# Replacements in a nanobody against holo-[acyl-carrier-protein] synthase

The target is holo-[acyl-carrier-protein] synthase: MILGIGTDLIEIARIARSVERYGESFLHRVYTEEEIAYCQRKKKNAAESFAARFAAKEAGAKALGTGISRGVALTEFAVTREPSGRPVLQFHGRAAEIAKAMGIARVSLSLTHTKEMAMAVVIVEGE

The starting nanobody, numbered sequentially along its chain: QVQLQESGGGLVQAGGSLRLSCTTSGFISIDALLSWFRQAPGEEREFVGAIVPFLDLTDYADSVKGRFTISRDNAKNTFYLQMNSLKTEDTAVYYCAASERFLSRAPGEMDYWGQGTQVTVSS

Predicted structure:
Amino acid sequence: MILGIGTDLIEIARIARSVERYGESFLHRVYTEEEIAYCQRKKKNAAESFAARFAAKEAGAKALGTGISRGVALTEFAVTREPSGRPVLQFHGRAAEIAKAMGIARVSLSLTHTKEMAMAVVIVEGE
Amino acid sequence: QVQLQESGGGLVQAGGSLRLSCTTSGFISIDALLSWFRQAPGEEREFVGAIVPFLDLTDYADSVKGRFTISRDNAKNTFYLQMNSLKTEDTAVYYCAASERFLSRAPGEMDYWGQGTQVTVSS
Repeated sequence: MILGIGTDLIEIARIARSVERYGESFLHRVYTEEEIAYCQRKKKNAAESFAARFAAKEAGAKALGTGISRGVALTEFAVTREPSGRPVLQFHGRAAEIAKAMGIARVSLSLTHTKEMAMAVVIVEGE
Repeated sequence: QVQLQESGGGLVQAGGSLRLSCTTSGFISIDALLSWFRQAPGEEREFVGAIVPFLDLTDYADSVKGRFTISRDNAKNTFYLQMNSLKTEDTAVYYCAASERFLSRAPGEMDYWGQGTQVTVSS
């Protein structure tokens, strides 16, 4: 049973400018250490990877209905990868507590982008 | 539904201070922009300042830099406009607004508006 859905669309350039302007402050407020390391290894494609993960985190927050709720940070929505390379969204901290309280058993994530935009869709399901 | 409600407006002498509050309810995106605008009689709404909460980043119109400060109370779903060194030209109806696009200054790009609170600065 679908318990929530979230989507987000973001300009890659907006994320790139945020990284250029605010550097480590932006990165550590939004991304986990593992995400930063992964995206930076993409070198010239780093901005696309950061933007896709930003979209995933916002889509995840929308799927849970958390918004700008207190105690839920963007780092609590972590994008990891399966061995196949498929991206997966994990909830941590307060986001994980909310997901558990909602009865979420499964999280689905899909990412796509153009040269200009990154998009994410998150679906959360119960048993 | 998202609702914004201003409070704290009133009459104050030039050189004085006043603190406006904007209480938010409903779902607002984590990456939202929270803004203050003002409108004097016969004029269009003008940008005063904004905060991007997840970055703790503020931005201000040149006319208010150094005099106005925006802050947020994480506990109360409230953000504030602290107005110091007030001038008679600061007299206006002040509005809080929110946008899901965190780098916007344009009134037309705001998704939600409060009702407004009157600030009057006397000489």

All structures and binding changes here are computed predictions, not experimental observations.

1. Can valine in place of the binder's Ile30, with tryptophan in place of Leu55, be regarded as beneficial? Prediction: No, the pair is detrimental. In the starting design, Ile30 in CDR1 rests against the target's Ala61, Gly67, Ile68 and Leu74, while Leu55 in CDR2 meets target Tyr22 and Phe26. The variant has no reliably modelled pose, and neither replacement can be blamed alone.

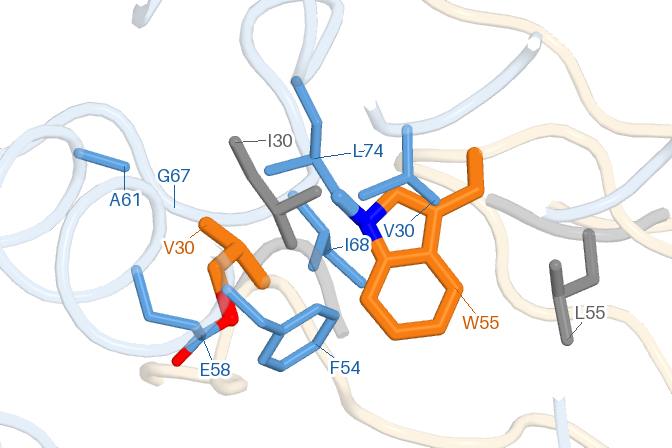
Valine in place of Ile30 and tryptophan in place of Leu55, with old side chains gray, new ones orange, and target residues, including Ile68 and Leu74, blue. Throughout, dashed lines are the polar contacts of just the one model drawn; only those that persist from model to model count as bonds in the text.

2. Is glutamine in place of the binder's Ile30 an upgrade? Prediction: No, a downgrade. No dependable binding arrangement emerges. Isoleucine's neighbors on the target are largely nonpolar, and probably offer an amide too few hydrogen bonds to repay leaving water.

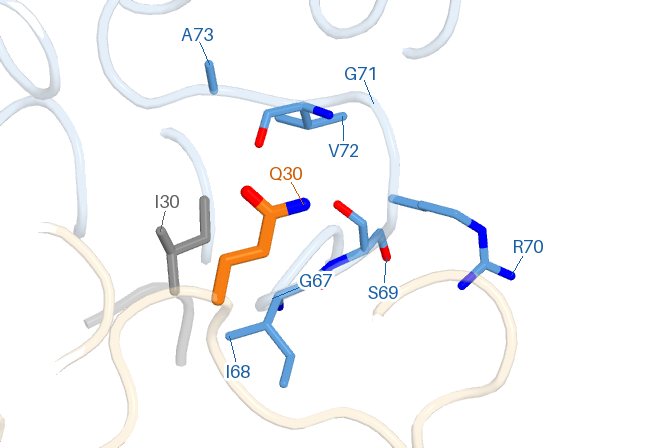
Glutamine in place of Ile30, overlaid on the earlier pose, with target Gly67 through Ala73.

3. How does tyrosine in place of the binder's Ile30 affect binding strength? Prediction: Binding strength decreases. The nanobody's placement again becomes uncertain. Tyrosine has ample nonpolar surface, but its long, flat ring may fit poorly where isoleucine nestles among target Ala61, Ile68 and Leu74.

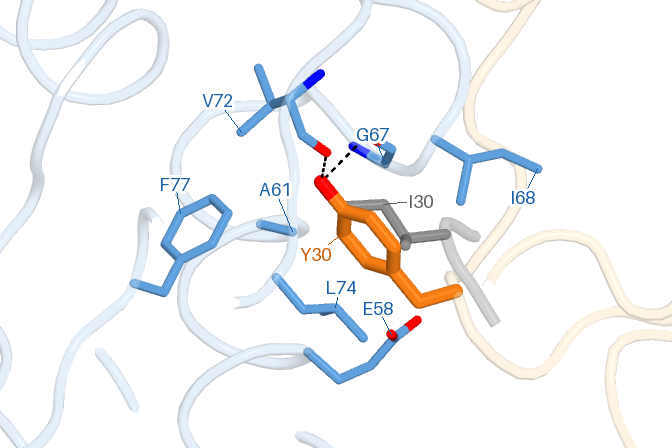
Tyrosine in place of Ile30, with target Ala61, Ile68, Val72 and Leu74.

4. Does tyrosine in place of Leu103, in CDR3, weaken the interaction? Prediction: Yes, it weakens the interaction. Leu103 has no consistent target contact in the starting design, and the variant cannot be positioned reliably, so the contacts leave this result unexplained.

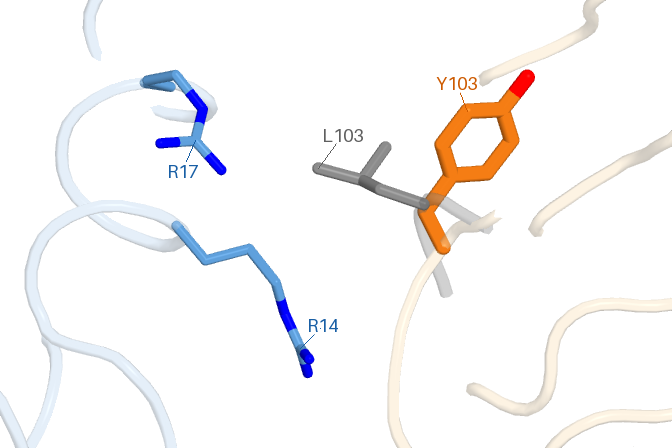
Tyrosine in place of Leu103, overlaid on the earlier pose, with target Arg14 and Arg17.

5. Does glutamate in place of the binder's Ile30 leave binding intact? Prediction: No, it impairs binding. No convincing complex forms in the model. Burying a charge in the nonpolar patch that isoleucine covers is likely to be costly. The starting design remains the current lead.

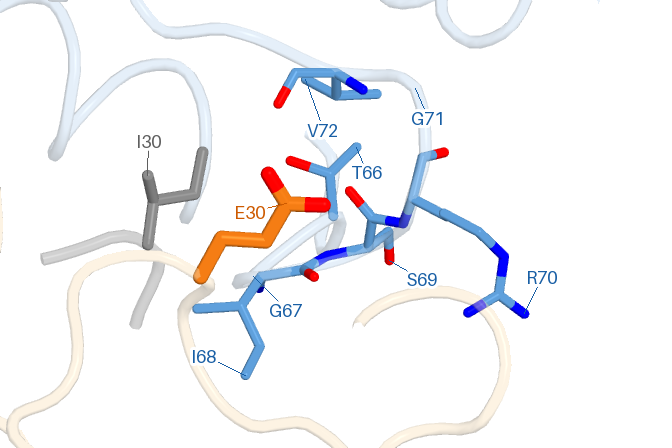
Glutamate in place of Ile30, overlaid on the earlier pose, with target Thr66 through Val72.

6. Can serine in place of Arg101, in CDR3, be regarded as beneficial for engaging the target? Prediction: Yes, it is highly beneficial. Arg101 holds a positive charge near the target's Arg14, whereas small, neutral serine only grazes that residue, which suggests a repulsion has been relieved. Elsewhere, binder Ile30, Pro53 and Leu55 gain contacts with target Val72, Ile68 and Arg29, respectively, while the binder's Phe54 loses touch with the target's own Phe54. This variant becomes the current lead.

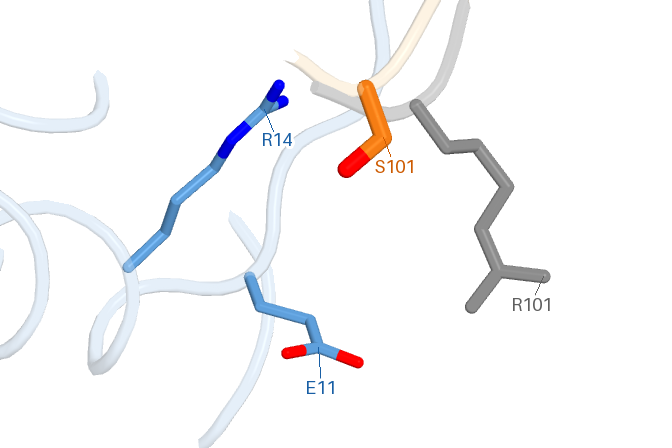
Serine in place of Arg101, with target Glu11 and Arg14.

7. Is isoleucine in place of both Val52 and Leu57, in CDR2, an upgrade? Prediction: Yes, an upgrade. Val52 makes no lasting contact, but the longer Ile52 reaches the target's Tyr22, which position 57 touches before and after. Binder Phe27 also picks up target Ala61. Fuller nonpolar coverage of the tyrosine ring may explain the gain, though neither replacement is tested alone. Both are carried forward.

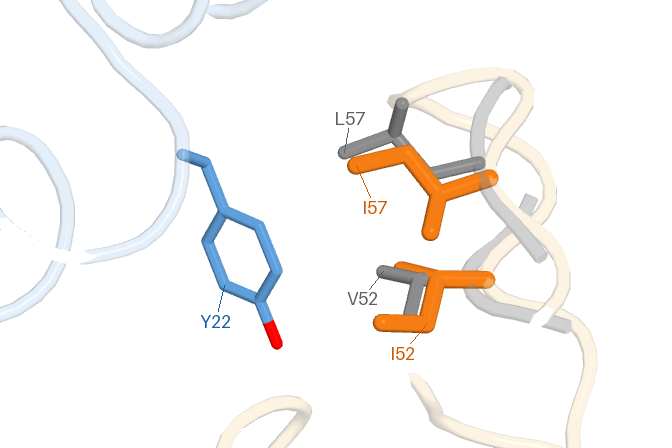
Isoleucine in place of both Val52 and Leu57, with target Tyr22.

8. What does tyrosine in place of the binder's Phe54 do to binding strength? Prediction: Binding strength decreases sharply. In the current lead, this CDR2 ring lies against target Phe26, Val30 and Leu74; with tyrosine, no trustworthy pose is found. The only addition is a hydroxyl, which plausibly lacks room or a hydrogen-bond partner among these greasy side chains. Phenylalanine stays.

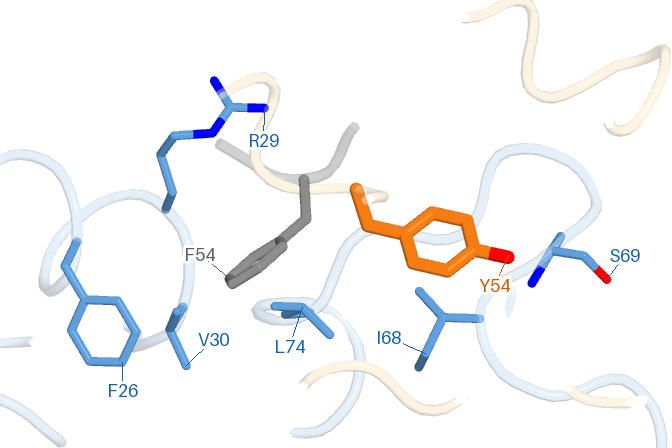
Tyrosine in place of binder Phe54, with target Phe26, Arg29, Val30 and Leu74.

9. Does serine in place of Asp31, in CDR1, weaken the interaction? Prediction: No, the interaction tightens. In the current lead, Asp31 forms a salt bridge with target Arg14 and touches target Phe54, but also sits near the negative Glu58. Serine gives up those contacts and hydrogen-bonds to Glu58, as binder Ser29 now does too. Turning a repulsion into a hydrogen bond apparently outweighs the lost bridge. Ser31 joins the current lead.

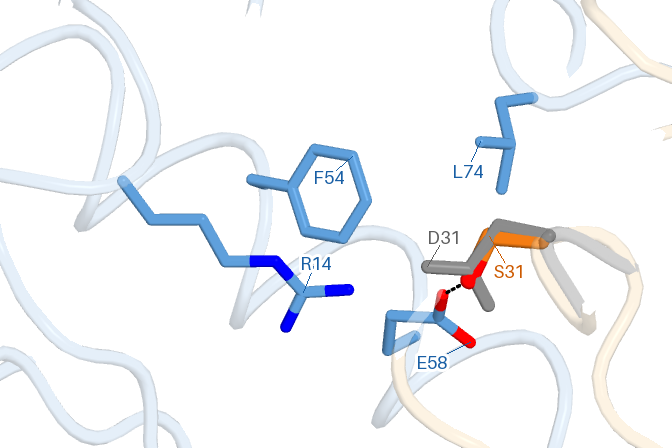
Serine in place of Asp31, with target Arg14, Phe54, Glu58 and Leu74.

10. Does lysine in place of the binder's Ser31 leave binding intact? Prediction: No, it severely impairs binding. Lysine forms a salt bridge with target Asp8 and lies along target Phe54 and Glu58, but it loses serine's hydrogen bond and brings positive charge near Arg14. The two Phe54 rings meet again, while binder Phe27 loses target Ala61 and Thr66. With both Arg14 and Glu58 nearby, either charge at position 31 seems to meet repulsion. Serine stays.

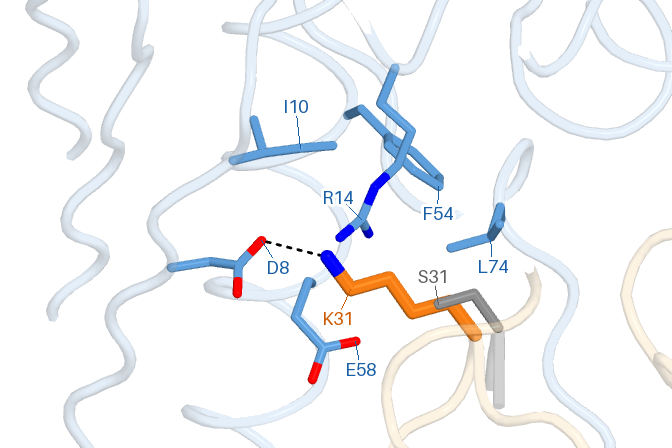
Lysine in place of Ser31, with target Asp8, Arg14, Phe54 and Glu58.

11. Can threonine in place of the binder's Ile30, with isoleucine in place of Ser31, be regarded as beneficial? Prediction: No, the pair is strongly detrimental and is not kept. The variant's pose is too uncertain to interpret. Threonine adds polarity where Ile30 meets target Gly67, Val72 and Leu74, and an isoleucine side chain cannot make Ser31's hydrogen bond to target Glu58. Either or both could be responsible.

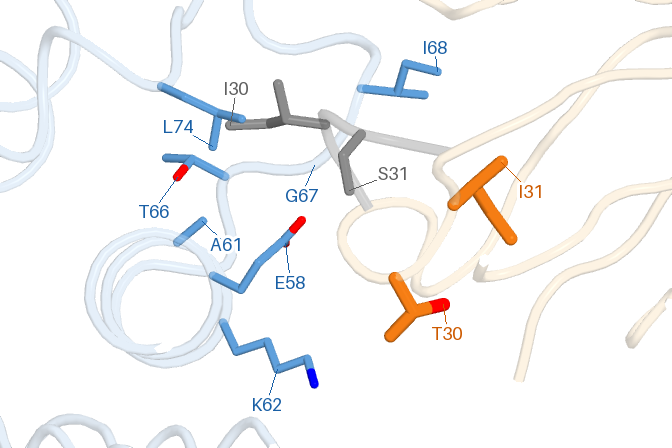
Threonine in place of Ile30 and isoleucine in place of Ser31, overlaid on the earlier pose, with target Glu58, Gly67 and Leu74.

12. Is glycine in place of Asp56, in CDR2, an upgrade? Prediction: No, more of a sidegrade. Both residues merely brush the target's Arg29, so the aspartate side chain seems to contribute little. A new backbone hydrogen bond between binder Phe54 and Arg29 brings no clear advantage, and the current lead keeps Asp56.

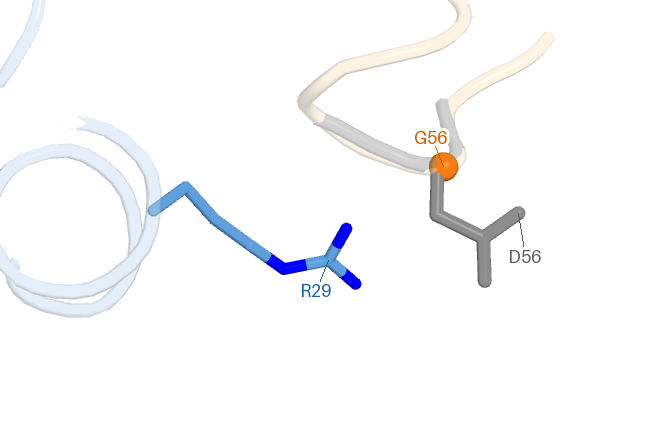
Glycine in place of Asp56, with target Arg29.

13. How do glycine in place of Ser29 and threonine in place of Ser31, both in CDR1, affect binding strength? Prediction: Binding strength decreases. Gly29 loses the hydrogen bond to target Glu58 and only skims Gly67 and Ile68. Thr31 keeps its own bond to Glu58 and adds packing against that residue and target Phe54 and Leu74. Meanwhile, binder Phe27 loses target Ala61 and Lys62, and Ile30 trades Gly67 for Ala61. Glycine's flexibility or threonine's extra methyl may reseat the loop. Neither is kept.

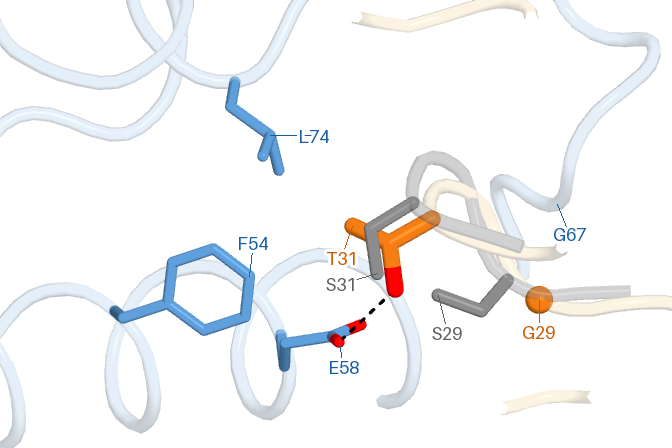
Glycine in place of Ser29 and threonine in place of Ser31, with target Phe54, Glu58, Gly67 and Leu74.

14. Does threonine in place of the binder's Ser29 weaken the interaction? Prediction: No, the interaction is essentially unaffected. Threonine drops the hydrogen bond to target Glu58, making only glancing contact with it, Lys62 and Ile68. However, binder Ile30 gains target Ala61, and Ser31 gains target Phe54 and a backbone hydrogen bond to Glu58. These may compensate, or Ser29's bond may matter little. The current lead is unchanged.

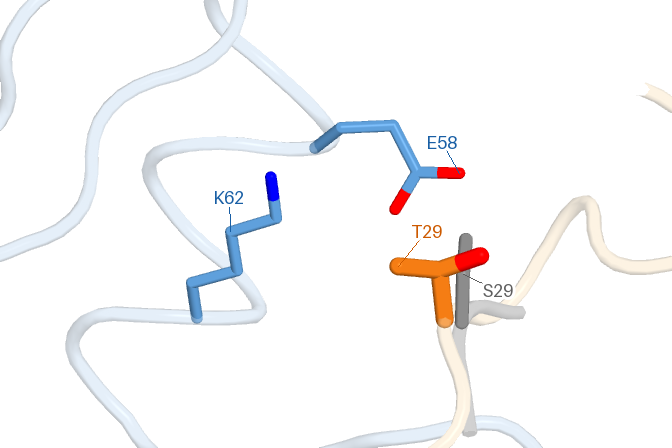
Threonine in place of Ser29, with target Glu58 and Lys62.

15. Do valine in place of the binder's Ile30 and phenylalanine in place of Arg105, in CDR3, leave binding intact? Prediction: No, they impair binding. The shorter valine keeps target Gly67 and Leu74 but misses Val72. Phe105 removes a like charge near target Arg21, which it scarcely contacts, yet forfeits arginine's hydrogen bond to target Tyr22. Binder Asp59 also loses its salt bridge to Arg21, although Leu103 gains a backbone hydrogen bond there. The cost cannot be assigned to one replacement, and neither is kept.

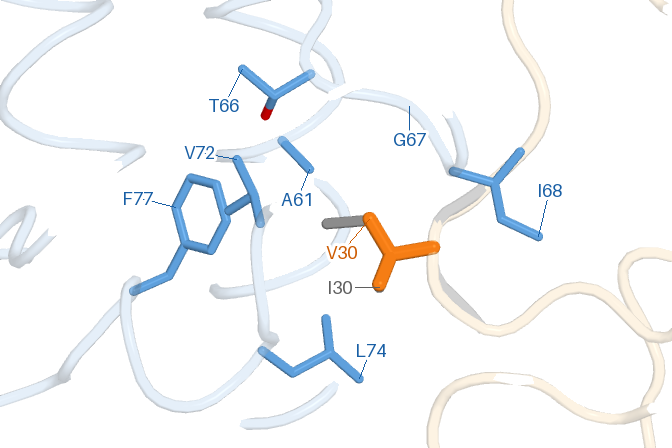
Valine in place of Ile30, with target Gly67, Ile68, Val72 and Leu74.

The best design overall comes from step 9. It carries Ser31, Ile52, Ile57 and Ser101, and is predicted to bind far better than the start: QVQLQESGGGLVQAGGSLRLSCTTSGFISISALLSWFRQAPGEEREFVGAIIPFLDITDYADSVKGRFTISRDNAKNTFYLQMNSLKTEDTAVYYCAASESFLSRAPGEMDYWGQGTQVTVSS

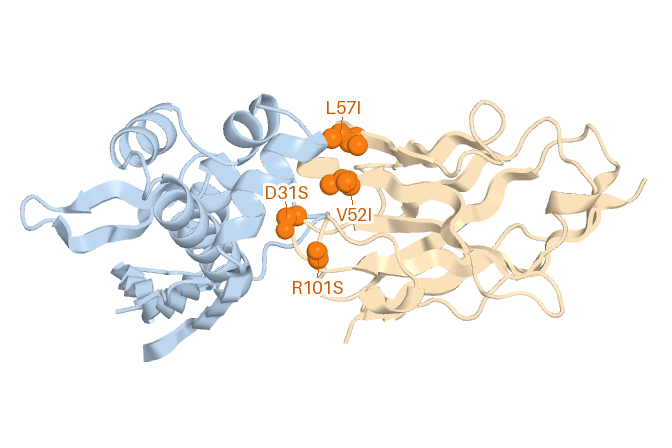
The whole final complex, with the target pale blue, the binder pale orange and side chains that differ from the start as orange spheres.

For this target, the predictions favor closely fitting nonpolar side chains: isoleucine at binder position 30, against target Gly67, Val72 and Leu74, and phenylalanine at 54, against target Phe26, Val30 and Leu74. Isoleucines at 52 and 57 are favored as a pair around target Tyr22. Near the target's charges, small neutral residues do best among those tried, with serine at 101 beside Arg14 and serine at 31 bonding to Glu58.

The modelled interface also rests on binder Phe27, Ile28 and framework Arg72 along the target's Gly65 to Ile68 loop, and on Leu55, Phe102 and Leu103 around target Tyr22, though their separate contributions are not established. Position 29 tolerates threonine, and 56 tolerates glycine. The predictions argue against polar or aromatic residues at 30, an added hydroxyl at 54, either charge at 31, arginine at 101 and, at least in the starting design, tyrosine at 103.